# An antibody Fv against a TF-B3 domain

The starting design was an antibody Fv set across one face of a TF-B3 domain-containing protein from Saliceae, with both chains reaching the target's loops. The complexes described here were modeled, so every binding outcome is a prediction rather than a measurement. Numbering is sequential along each chain, not an antibody scheme.

Target: MENFTKKLDSTDVQRRLTLPENCLKDFPKDHEANLKFKDEEGQVWTFRCRVSPGRSSKPALSGDWFSFVRKKGLSTGDVIVIISDKEKDVAAGEHFKIKIKKSASTHHQN

Starting design: VH: EVQLVESGGGLVKPGGSLKLSCTASGFTISDHSMSWVRQTPEKRLEWVAFILYIGGITYYPDTVKGRFTISRDNAENTLYLQMSSLKSEDTAIYYCARVEKQVYDYWGLGTTLTVSS VL: DIQMTQSPSSLSASLGGRVTITCKASQDLEKDVAWYQHKPGKGPRLLIHYASTLQPGIPSRFSGSGSGRDYSFSISNLEPEDVATYYCLQYYSRNSFGAGTKLELK

Predicted complex (target, then binder):
Amino acid sequence: MENFTKKLDSTDVQRRLTLPENCLKDFPKDHEANLKFKDEEGQVWTFRCRVSPGRSSKPALSGDWFSFVRKKGLSTGDVIVIISDKEKDVAAGEHFKIKIKKSASTHHQN
Amino acid sequence: EVQLVESGGGLVKPGGSLKLSCTASGFTISDHSMSWVRQTPEKRLEWVAFILYIGGITYYPDTVKGRFTISRDNAENTLYLQMSSLKSEDTAIYYCARVEKQVYDYWGLGTTLTVSS
Amino acid sequence: DIQMTQSPSSLSASLGGRVTITCKASQDLEKDVAWYQHKPGKGPRLLIHYASTLQPGIPSRFSGSGSGRDYSFSISNLEPEDVATYYCLQYYSRNSFGAGTKLELK
Repeated sequence: MENFTKKLDSTDVQRRLTLPENCLKDFPKDHEANLKFKDEEGQVWTFRCRVSPGRSSKPALSGDWFSFVRKKGLSTGDVIVIISDKEKDVAAGEHFKIKIKKSASTHHQN
Repeated sequence: EVQLVESGGGLVKPGGSLKLSCTASGFTISDHSMSWVRQTPEKRLEWVAFILYIGGITYYPDTVKGRFTISRDNAENTLYLQMSSLKSEDTAIYYCARVEKQVYDYWGLGTTLTVSS
Repeated sequence: DIQMTQSPSSLSASLGGRVTITCKASQDLEKDVAWYQHKPGKGPRLLIHYASTLQPGIPSRFSGSGSGRDYSFSISNLEPEDVATYYCLQYYSRNSFGAGTKLELK
């Protein structure tokens, strides 16, 4: 099982989710795939994944990503967790789960 | 030691089908992206199928898309290439290759497909 | 697709000598180039990746260099076991091989 956690920046919320270079190792550069993500409510989202040409290219997720951001009310500073279950997803066609940790804090001052 | 052993090559008529196998040892196949690469009679190397280490994510060049299917059986540590609607242009030695850091770091010895009337 | 123009298509050289093979790309590859040795009856053998980085266990008489669109591969102090066909591979955008260079000893 492979996990990835990211605190969303403004580009992630407004345009596309950028993943670290090592998150999807060996992803063929300048190829696209539709990756399926199941959220905590059981809804399946299809994010289009592309890795730009070059050595330092990072995967970028688009497609349903913007609709996901709007539906879940994601903002800069919110955290997403992506979980890959290689053993389970072979038969089901689902490769990822996605979880959200909303940026919320209670600050008490005296 | 990493080893890849291909099998299943042979003589097939145009329009036929054939399934190639590649048994891996010395590593767990599901931890690596894998590929099939062929060498044509003209000695050209060309990639024909790719499967990402995350199962179910596959790629093909336009020349074989819709005719070739890469898959793997993690329990048998085996990679497959199902080929259908074969053409004479598919005649080649087919290699199983492991992907590491975007390059093919280990290859099998190859298995030969001949498509001929 | 990125075109890889590999030169020469064949060459003949003397034992103990030096040869150089080139690959020219249709666009900047940012050093995403690998070099392979291929002998009949065997699978290709990865020699060099990232233009100049030798794989573990590969003799230092094999070398690679280049940047941008222009890449070179050299073998110094040629030995009989170097008789093979050599290929460049670009992996900057998708991947594609050069056409190969058949090396023979005189």

Heavy-chain CDR-H2 lay over target Phe27, Pro28, Leu35, His95 and Phe96, while CDR-H3 met target Asp26 and Lys29. The light chain covered the target loop from Pro53 to Arg55, and light-chain Asp32 formed salt bridges with target Lys29 and Arg55. This design was the first reference, and each new design was built on, and compared with, the reference of the time.

## CDR-H2 and the edge of CDR-L1

Heavy-chain Leu52→Ser with Tyr53→Arg was predicted to diminish binding sharply. Leu52 had rested against target Asp26 and Phe27, and Tyr53 had hydrogen-bonded to target Glu2 and the backbone of Cys23 and Lys25. The variant had no reliable placement. Lost hydrophobic surface or a new positive charge near target Lys25 and Lys86 could have been responsible.

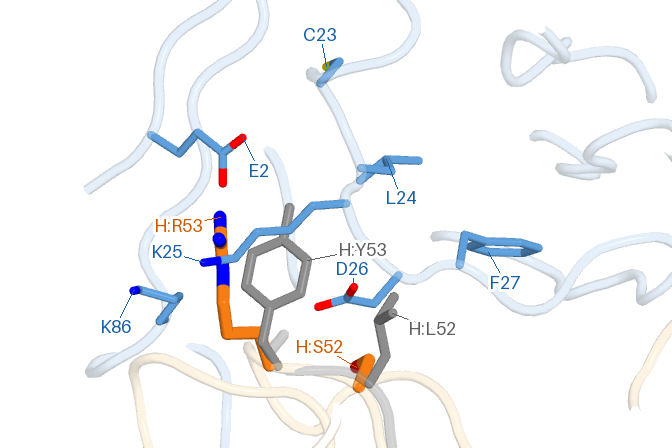
Heavy-chain Leu52→Ser and Tyr53→Arg are overlaid on the earlier pose near target Glu2, Lys25 and Phe27, with old side chains gray, new ones orange and target residues blue. Only one of the repeated predictions is pictured each time, with dashes for its possible hydrogen bonds; a bond that most other predictions lack is treated as absent in the text.

Light-chain Glu30→Gln also brought a large predicted drop in binding. Glu30 had only grazed target Gly54 and Arg55, yet the variant could not be placed with confidence. So light a contact did not explain the result.

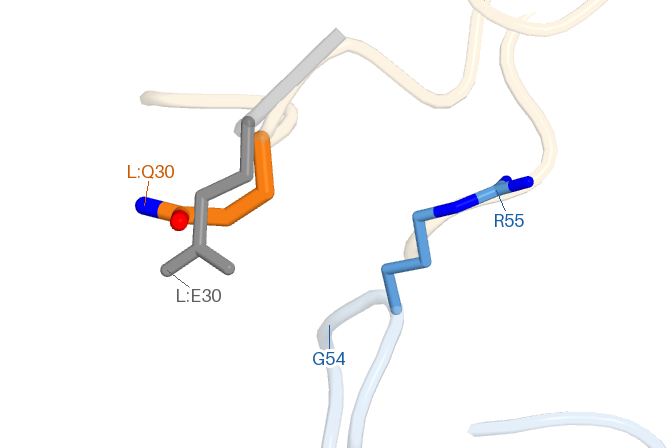
Light-chain Glu30→Gln is overlaid on the earlier pose beside target Gly54 and Arg55.

## CDR-H3 and CDR-L3

Heavy-chain Gln102→His was predicted to boost binding, and this design became the reference. Histidine kept glutamine's contacts with target Asp26 and Lys29, but traded a hydrogen bond to the target Phe27 backbone for one from its own backbone to Asp26. The flat, polar ring may have fitted better between these charged residues, although light-chain Arg94 lost some contact with target Asp30.

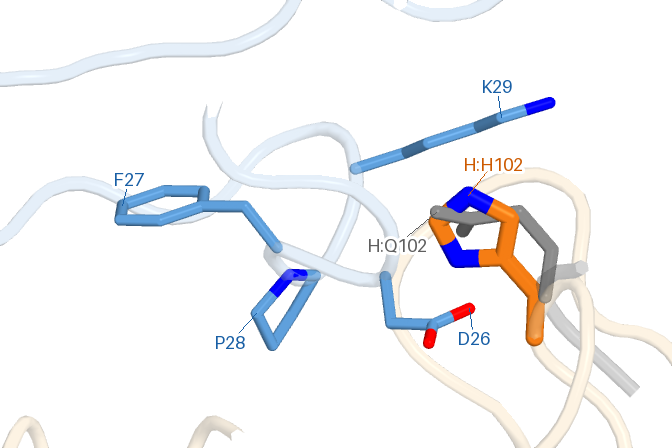
Heavy-chain Gln102→His is shown with target Asp26, Phe27 and Lys29.

Light-chain Tyr92→Arg left predicted binding essentially unchanged and was not kept. Both side chains leaned on target Pro53, suggesting that arginine's aliphatic stem could stand in for the ring here. Light-chain Arg94 lost its backbone hydrogen bond to target Lys29 without evident cost.

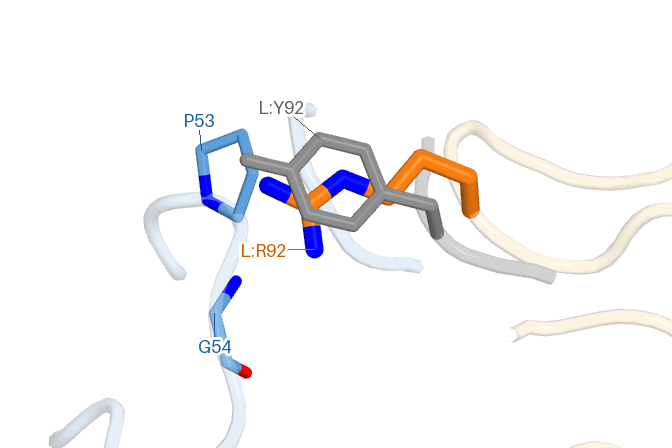
Light-chain Tyr92→Arg is shown beside target Pro53 and Gly54.

## The hydrophobic patch and the rim

Combining heavy-chain Gly56→Tyr and Ile57→Tyr was predicted to diminish binding. Tyr57 met the same target residues as isoleucine, Leu35, His95 and Phe96, while Tyr56 pressed against target Val90, which glycine had only brushed. Added contact did not help, perhaps because neighboring rings crowded the loop or because it needed glycine's flexibility.

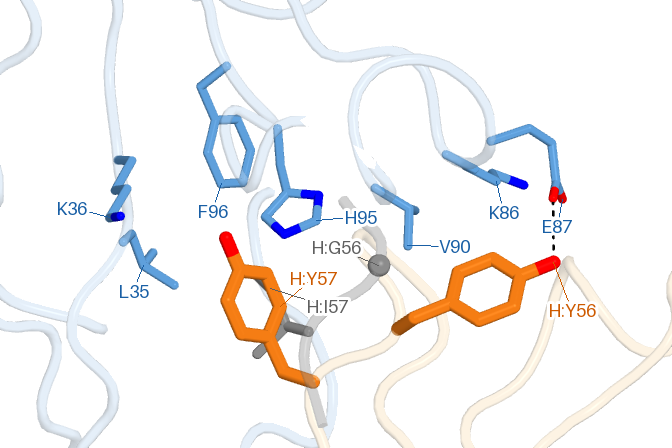
Heavy-chain Gly56→Tyr and Ile57→Tyr are shown near target Leu35, Val90, His95 and Phe96.

With heavy-chain Ile54→Thr, predicted binding fell steeply. Isoleucine had sat against target Ser84 and Phe96, and the variant yielded no dependable pose. The smaller, more polar threonine may have given too little support in this reference.

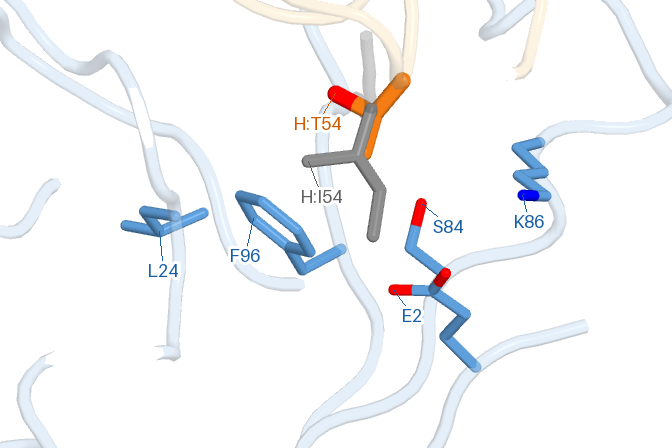
Heavy-chain Ile54→Thr is overlaid on the earlier pose near target Ser84 and Phe96.

Light-chain Glu30→Leu was likewise predicted to diminish binding greatly, again without a trustworthy pose. Like glutamine, leucine removed a negative charge near target Arg55. That charge may have mattered in these references, but glutamate's marginal contact offered little evidence.

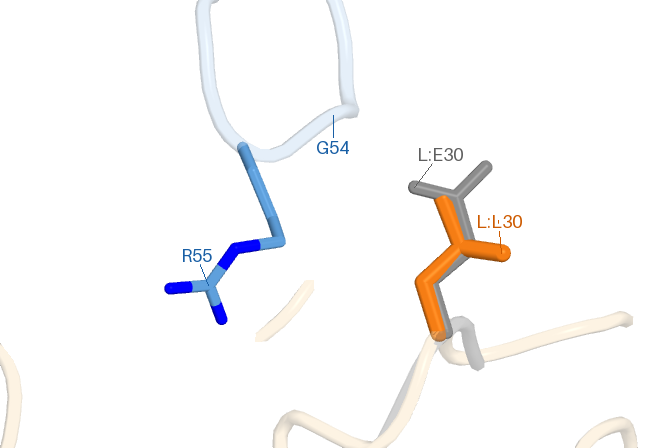
Light-chain Glu30→Leu is overlaid on the earlier pose beside target Gly54 and Arg55.

Heavy-chain Ser30→Ala with Ser33→Phe produced another large predicted loss. Ser30 had lain at the fringe of target Lys86, and Ser33 just within reach of target Lys25 and Asp26. The modeled placement was unreliable. A phenyl ring might have been too bulky there, though its effect could not be separated from alanine's.

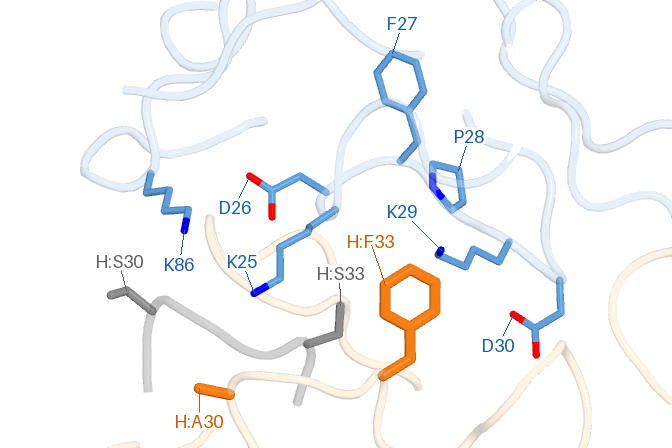
Heavy-chain Ser30→Ala and Ser33→Phe are shown with target Lys25, Asp26 and Lys86.

## Around the target's central loop

Heavy-chain Phe50→Leu together with light-chain Asp32→Lys was predicted to diminish binding. Leucine hardly reached target Asp26 and Pro28, which phenylalanine had covered, and lysine put a positive charge near target Lys29, which aspartate had by then only skimmed. Either could have hurt. Heavy-chain Ser33 gained a hydrogen bond to target Asp26, but other contacts disappeared, including that of heavy-chain His102 with target Lys29.

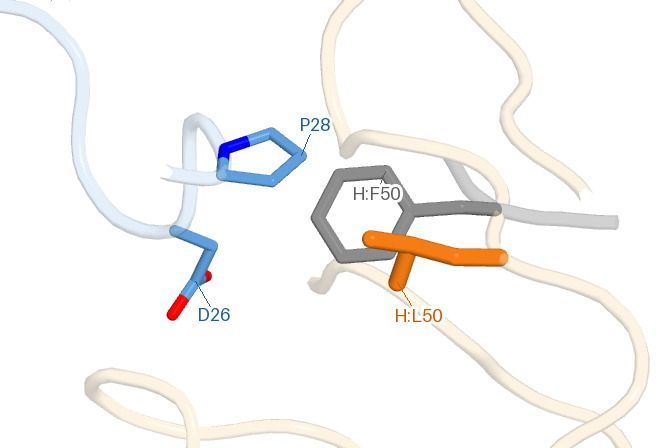
Heavy-chain Phe50→Leu is shown against target Asp26 and Pro28.

Pairing heavy-chain His102→Leu with light-chain Tyr50→Asp weakened predicted binding severely. The substitutions removed the histidine beside target Asp26 and Lys29 and the aromatic ring against target Arg55. No convincing pose emerged, so it remained unclear which loss mattered more.

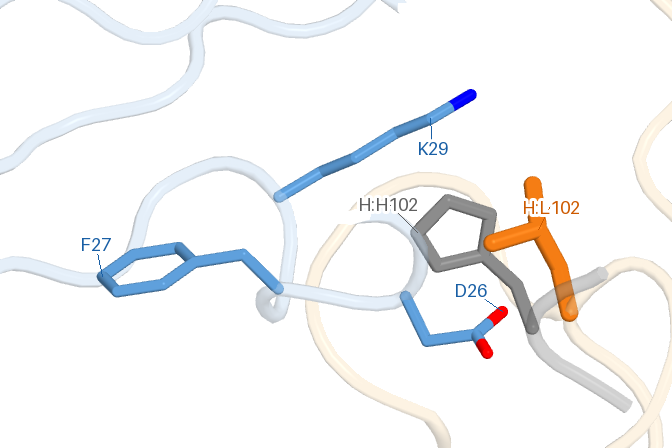
Heavy-chain His102→Leu is overlaid on the earlier pose near target Asp26 and Lys29.

Heavy-chain Ile57→Tyr with light-chain Asp32→Leu was predicted to boost binding, and both were carried forward. Tyr57 kept target Leu35 but turned from His95 and Phe96 toward Phe27, Pro28, Ala33 and His31, hydrogen-bonding to the last. It took over some surface from heavy-chain Tyr59. Leu32 settled against target Gly54 and Arg55, and light-chain Glu30 gained a hydrogen bond to the Arg55 backbone. Closer fit at either site could explain the gain. Tyr57 had sat differently when paired with Tyr56, suggesting that its surroundings mattered.

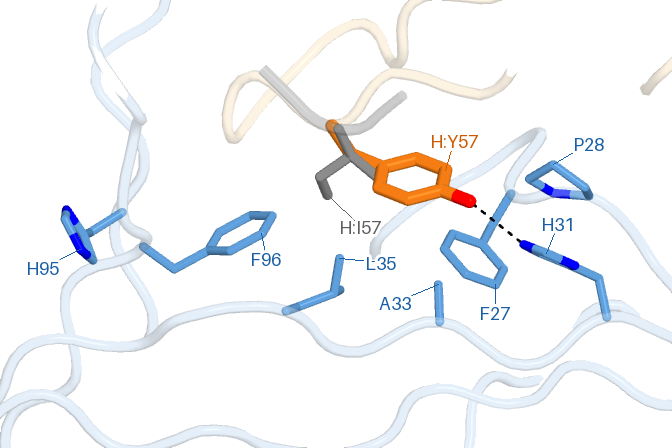
Heavy-chain Ile57→Tyr is shown among target Phe27, Pro28, His31, Ala33 and Leu35.

## The heavy-chain loop tips and the Arg55 edge

Heavy-chain Lys101→Gly made no appreciable difference to predicted binding, so lysine stayed. The hydrogen bond to target Asp26 came from the backbone and survived, which probably explains why the side chain was dispensable. Heavy-chain Phe50 lost its contact with target Asp26.

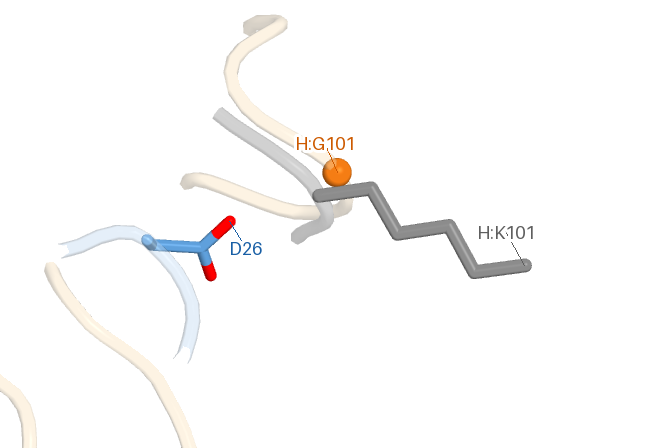
Heavy-chain Lys101→Gly is shown beside target Asp26.

Heavy-chain Gly55→Ala was also predicted to be roughly neutral and was not retained. Glycine had brushed target Glu94 and Phe96, and alanine just reached target Val90. There seemed to be room for a methyl group, but little for it to gain.

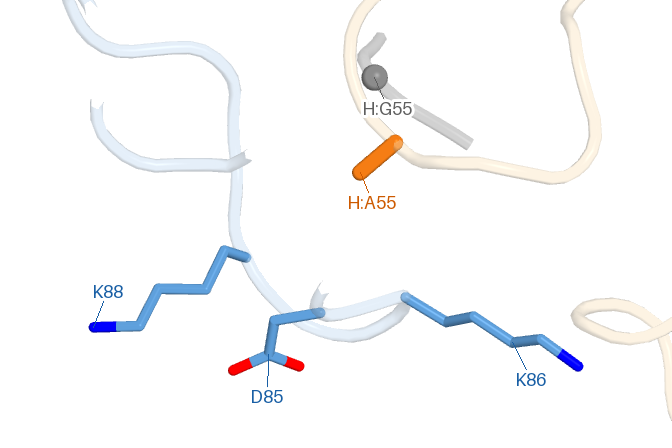
Heavy-chain Gly55→Ala is shown near target Asp85, Lys86 and Lys88, with the earlier binder overlaid on the new pose.

Heavy-chain Ile54→Thr and light-chain Glu30→Gln, now combined, were predicted to boost binding and gave the new reference. Thr54 kept target Ser84 and Phe96, gave up Leu24 and Lys86, and added a backbone hydrogen bond to His95. Gln30 preserved the hydrogen bond to the target Arg55 backbone and lay more closely against that residue. Heavy-chain Tyr53 lost its bond to the target Lys25 backbone. Each substitution had fared very poorly alone in an earlier reference, so their value apparently depended on each other or on the intervening changes.

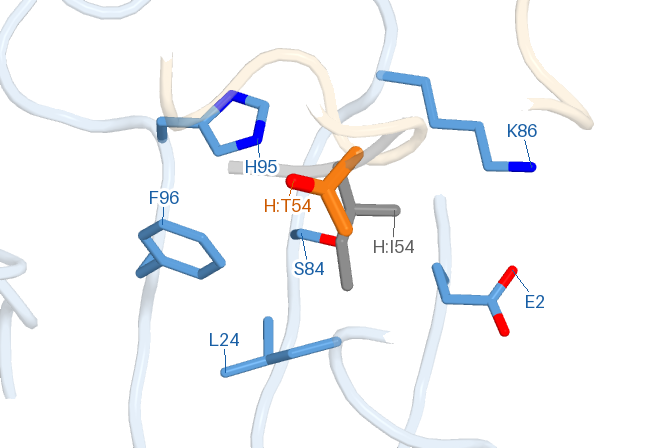
Heavy-chain Ile54→Thr is shown with target Ser84, His95 and Phe96.

Heavy-chain Gly55→Glu was predicted to diminish binding markedly. Glycine had made only glancing contact with target Asp89, Val90 and His95, whereas glutamate pushed against His95 and Phe96. Since alanine had been tolerated, the likely problem was greater bulk or a negative charge near the target's acidic residues.

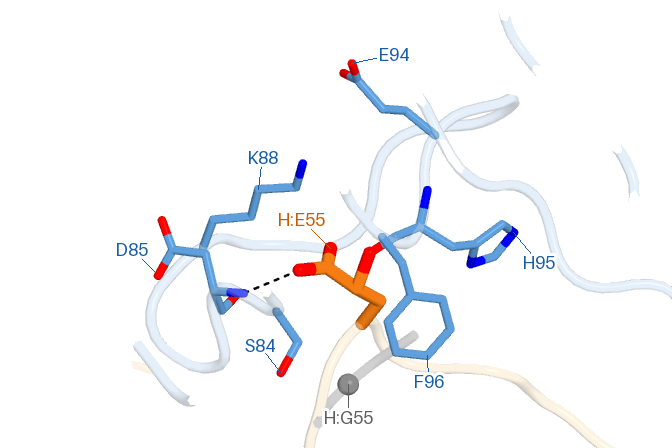
Heavy-chain Gly55→Glu is shown near target Asp85, Glu94, His95 and Phe96.

## The ring side chains along the interface

For heavy-chain Tyr53→Phe with light-chain Tyr92→Arg, the prediction was a large loss of binding. Phenylalanine stayed against target Glu2, Leu24 and Lys25 but lacked tyrosine's hydrogen bond to the Leu24 backbone. Arg92 kept target Pro53 while losing contact and a backbone hydrogen bond with Gly54, and light-chain Gln30 lost its bond to target Arg55. The earlier neutral result for Arg92 pointed toward the missing hydroxyl, but Tyr92 had lacked the Gly54 bond in that reference, so either substitution could have contributed.

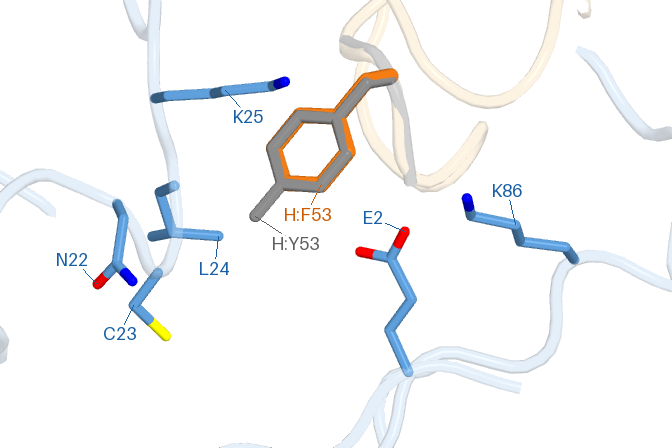
Heavy-chain Tyr53→Phe is shown with target Glu2, Cys23, Leu24 and Lys25.

Heavy-chain His102→Thr was predicted to diminish binding. Threonine retained its contact and backbone hydrogen bond with target Asp26 but no longer reached Lys29. Glutamine and histidine had both spanned these target residues, so threonine was probably too short.

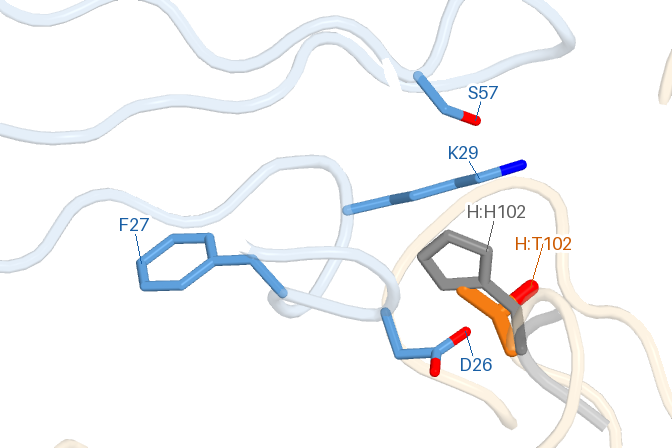
Heavy-chain His102→Thr is shown near target Asp26 and Lys29.

## The assembled interface

The best design carried heavy-chain Ile54→Thr, Ile57→Tyr and Gln102→His with light-chain Glu30→Gln and Asp32→Leu. It was predicted to bind far better than the starting design, and its interface was modeled with confidence.

Final design: VH: EVQLVESGGGLVKPGGSLKLSCTASGFTISDHSMSWVRQTPEKRLEWVAFILYTGGYTYYPDTVKGRFTISRDNAENTLYLQMSSLKSEDTAIYYCARVEKHVYDYWGLGTTLTVSS VL: DIQMTQSPSSLSASLGGRVTITCKASQDLQKLVAWYQHKPGKGPRLLIHYASTLQPGIPSRFSGSGSGRDYSFSISNLEPEDVATYYCLQYYSRNSFGAGTKLELK

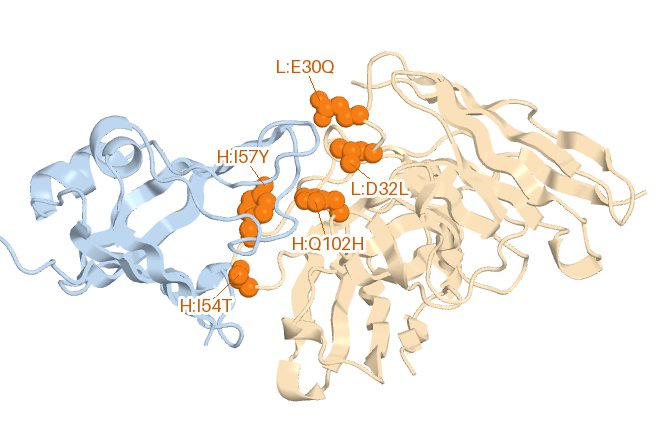
The whole final complex is shown with the target pale blue, the binder pale orange and the substituted side chains as orange spheres.

The predictions favored a binder that held the target loop from Leu24 to His31. At heavy-chain 102 they preferred histidine, which reached both target Asp26 and Lys29. Heavy-chain Phe50, Leu52, Tyr57 and Tyr59 supplied aromatic and hydrophobic cover around target Phe27 and Pro28, while heavy-chain Tyr53 offered a hydroxyl to the target backbone. Near target His95 and Phe96, the favored heavy-chain turn was compact, with Thr54, glycine or alanine at 55, and Gly56.

Against the target's Pro53 to Arg55 loop, the best modeled arrangement used uncharged light-chain side chains: Gln30, Leu32, Tyr50 and Tyr92. Heavy-chain Thr54 and light-chain Gln30 were favored only together, on a background that already contained heavy-chain Tyr57 and light-chain Leu32.

The predictions argued against glutamate at heavy-chain 55 and a short side chain at heavy-chain 102. Less certainly, because these came in pairs, they disfavored bulky rings at heavy-chain 33 or 56, loss of the heavy-chain Tyr53 hydroxyl, and a positive charge at light-chain 32 facing target Lys29.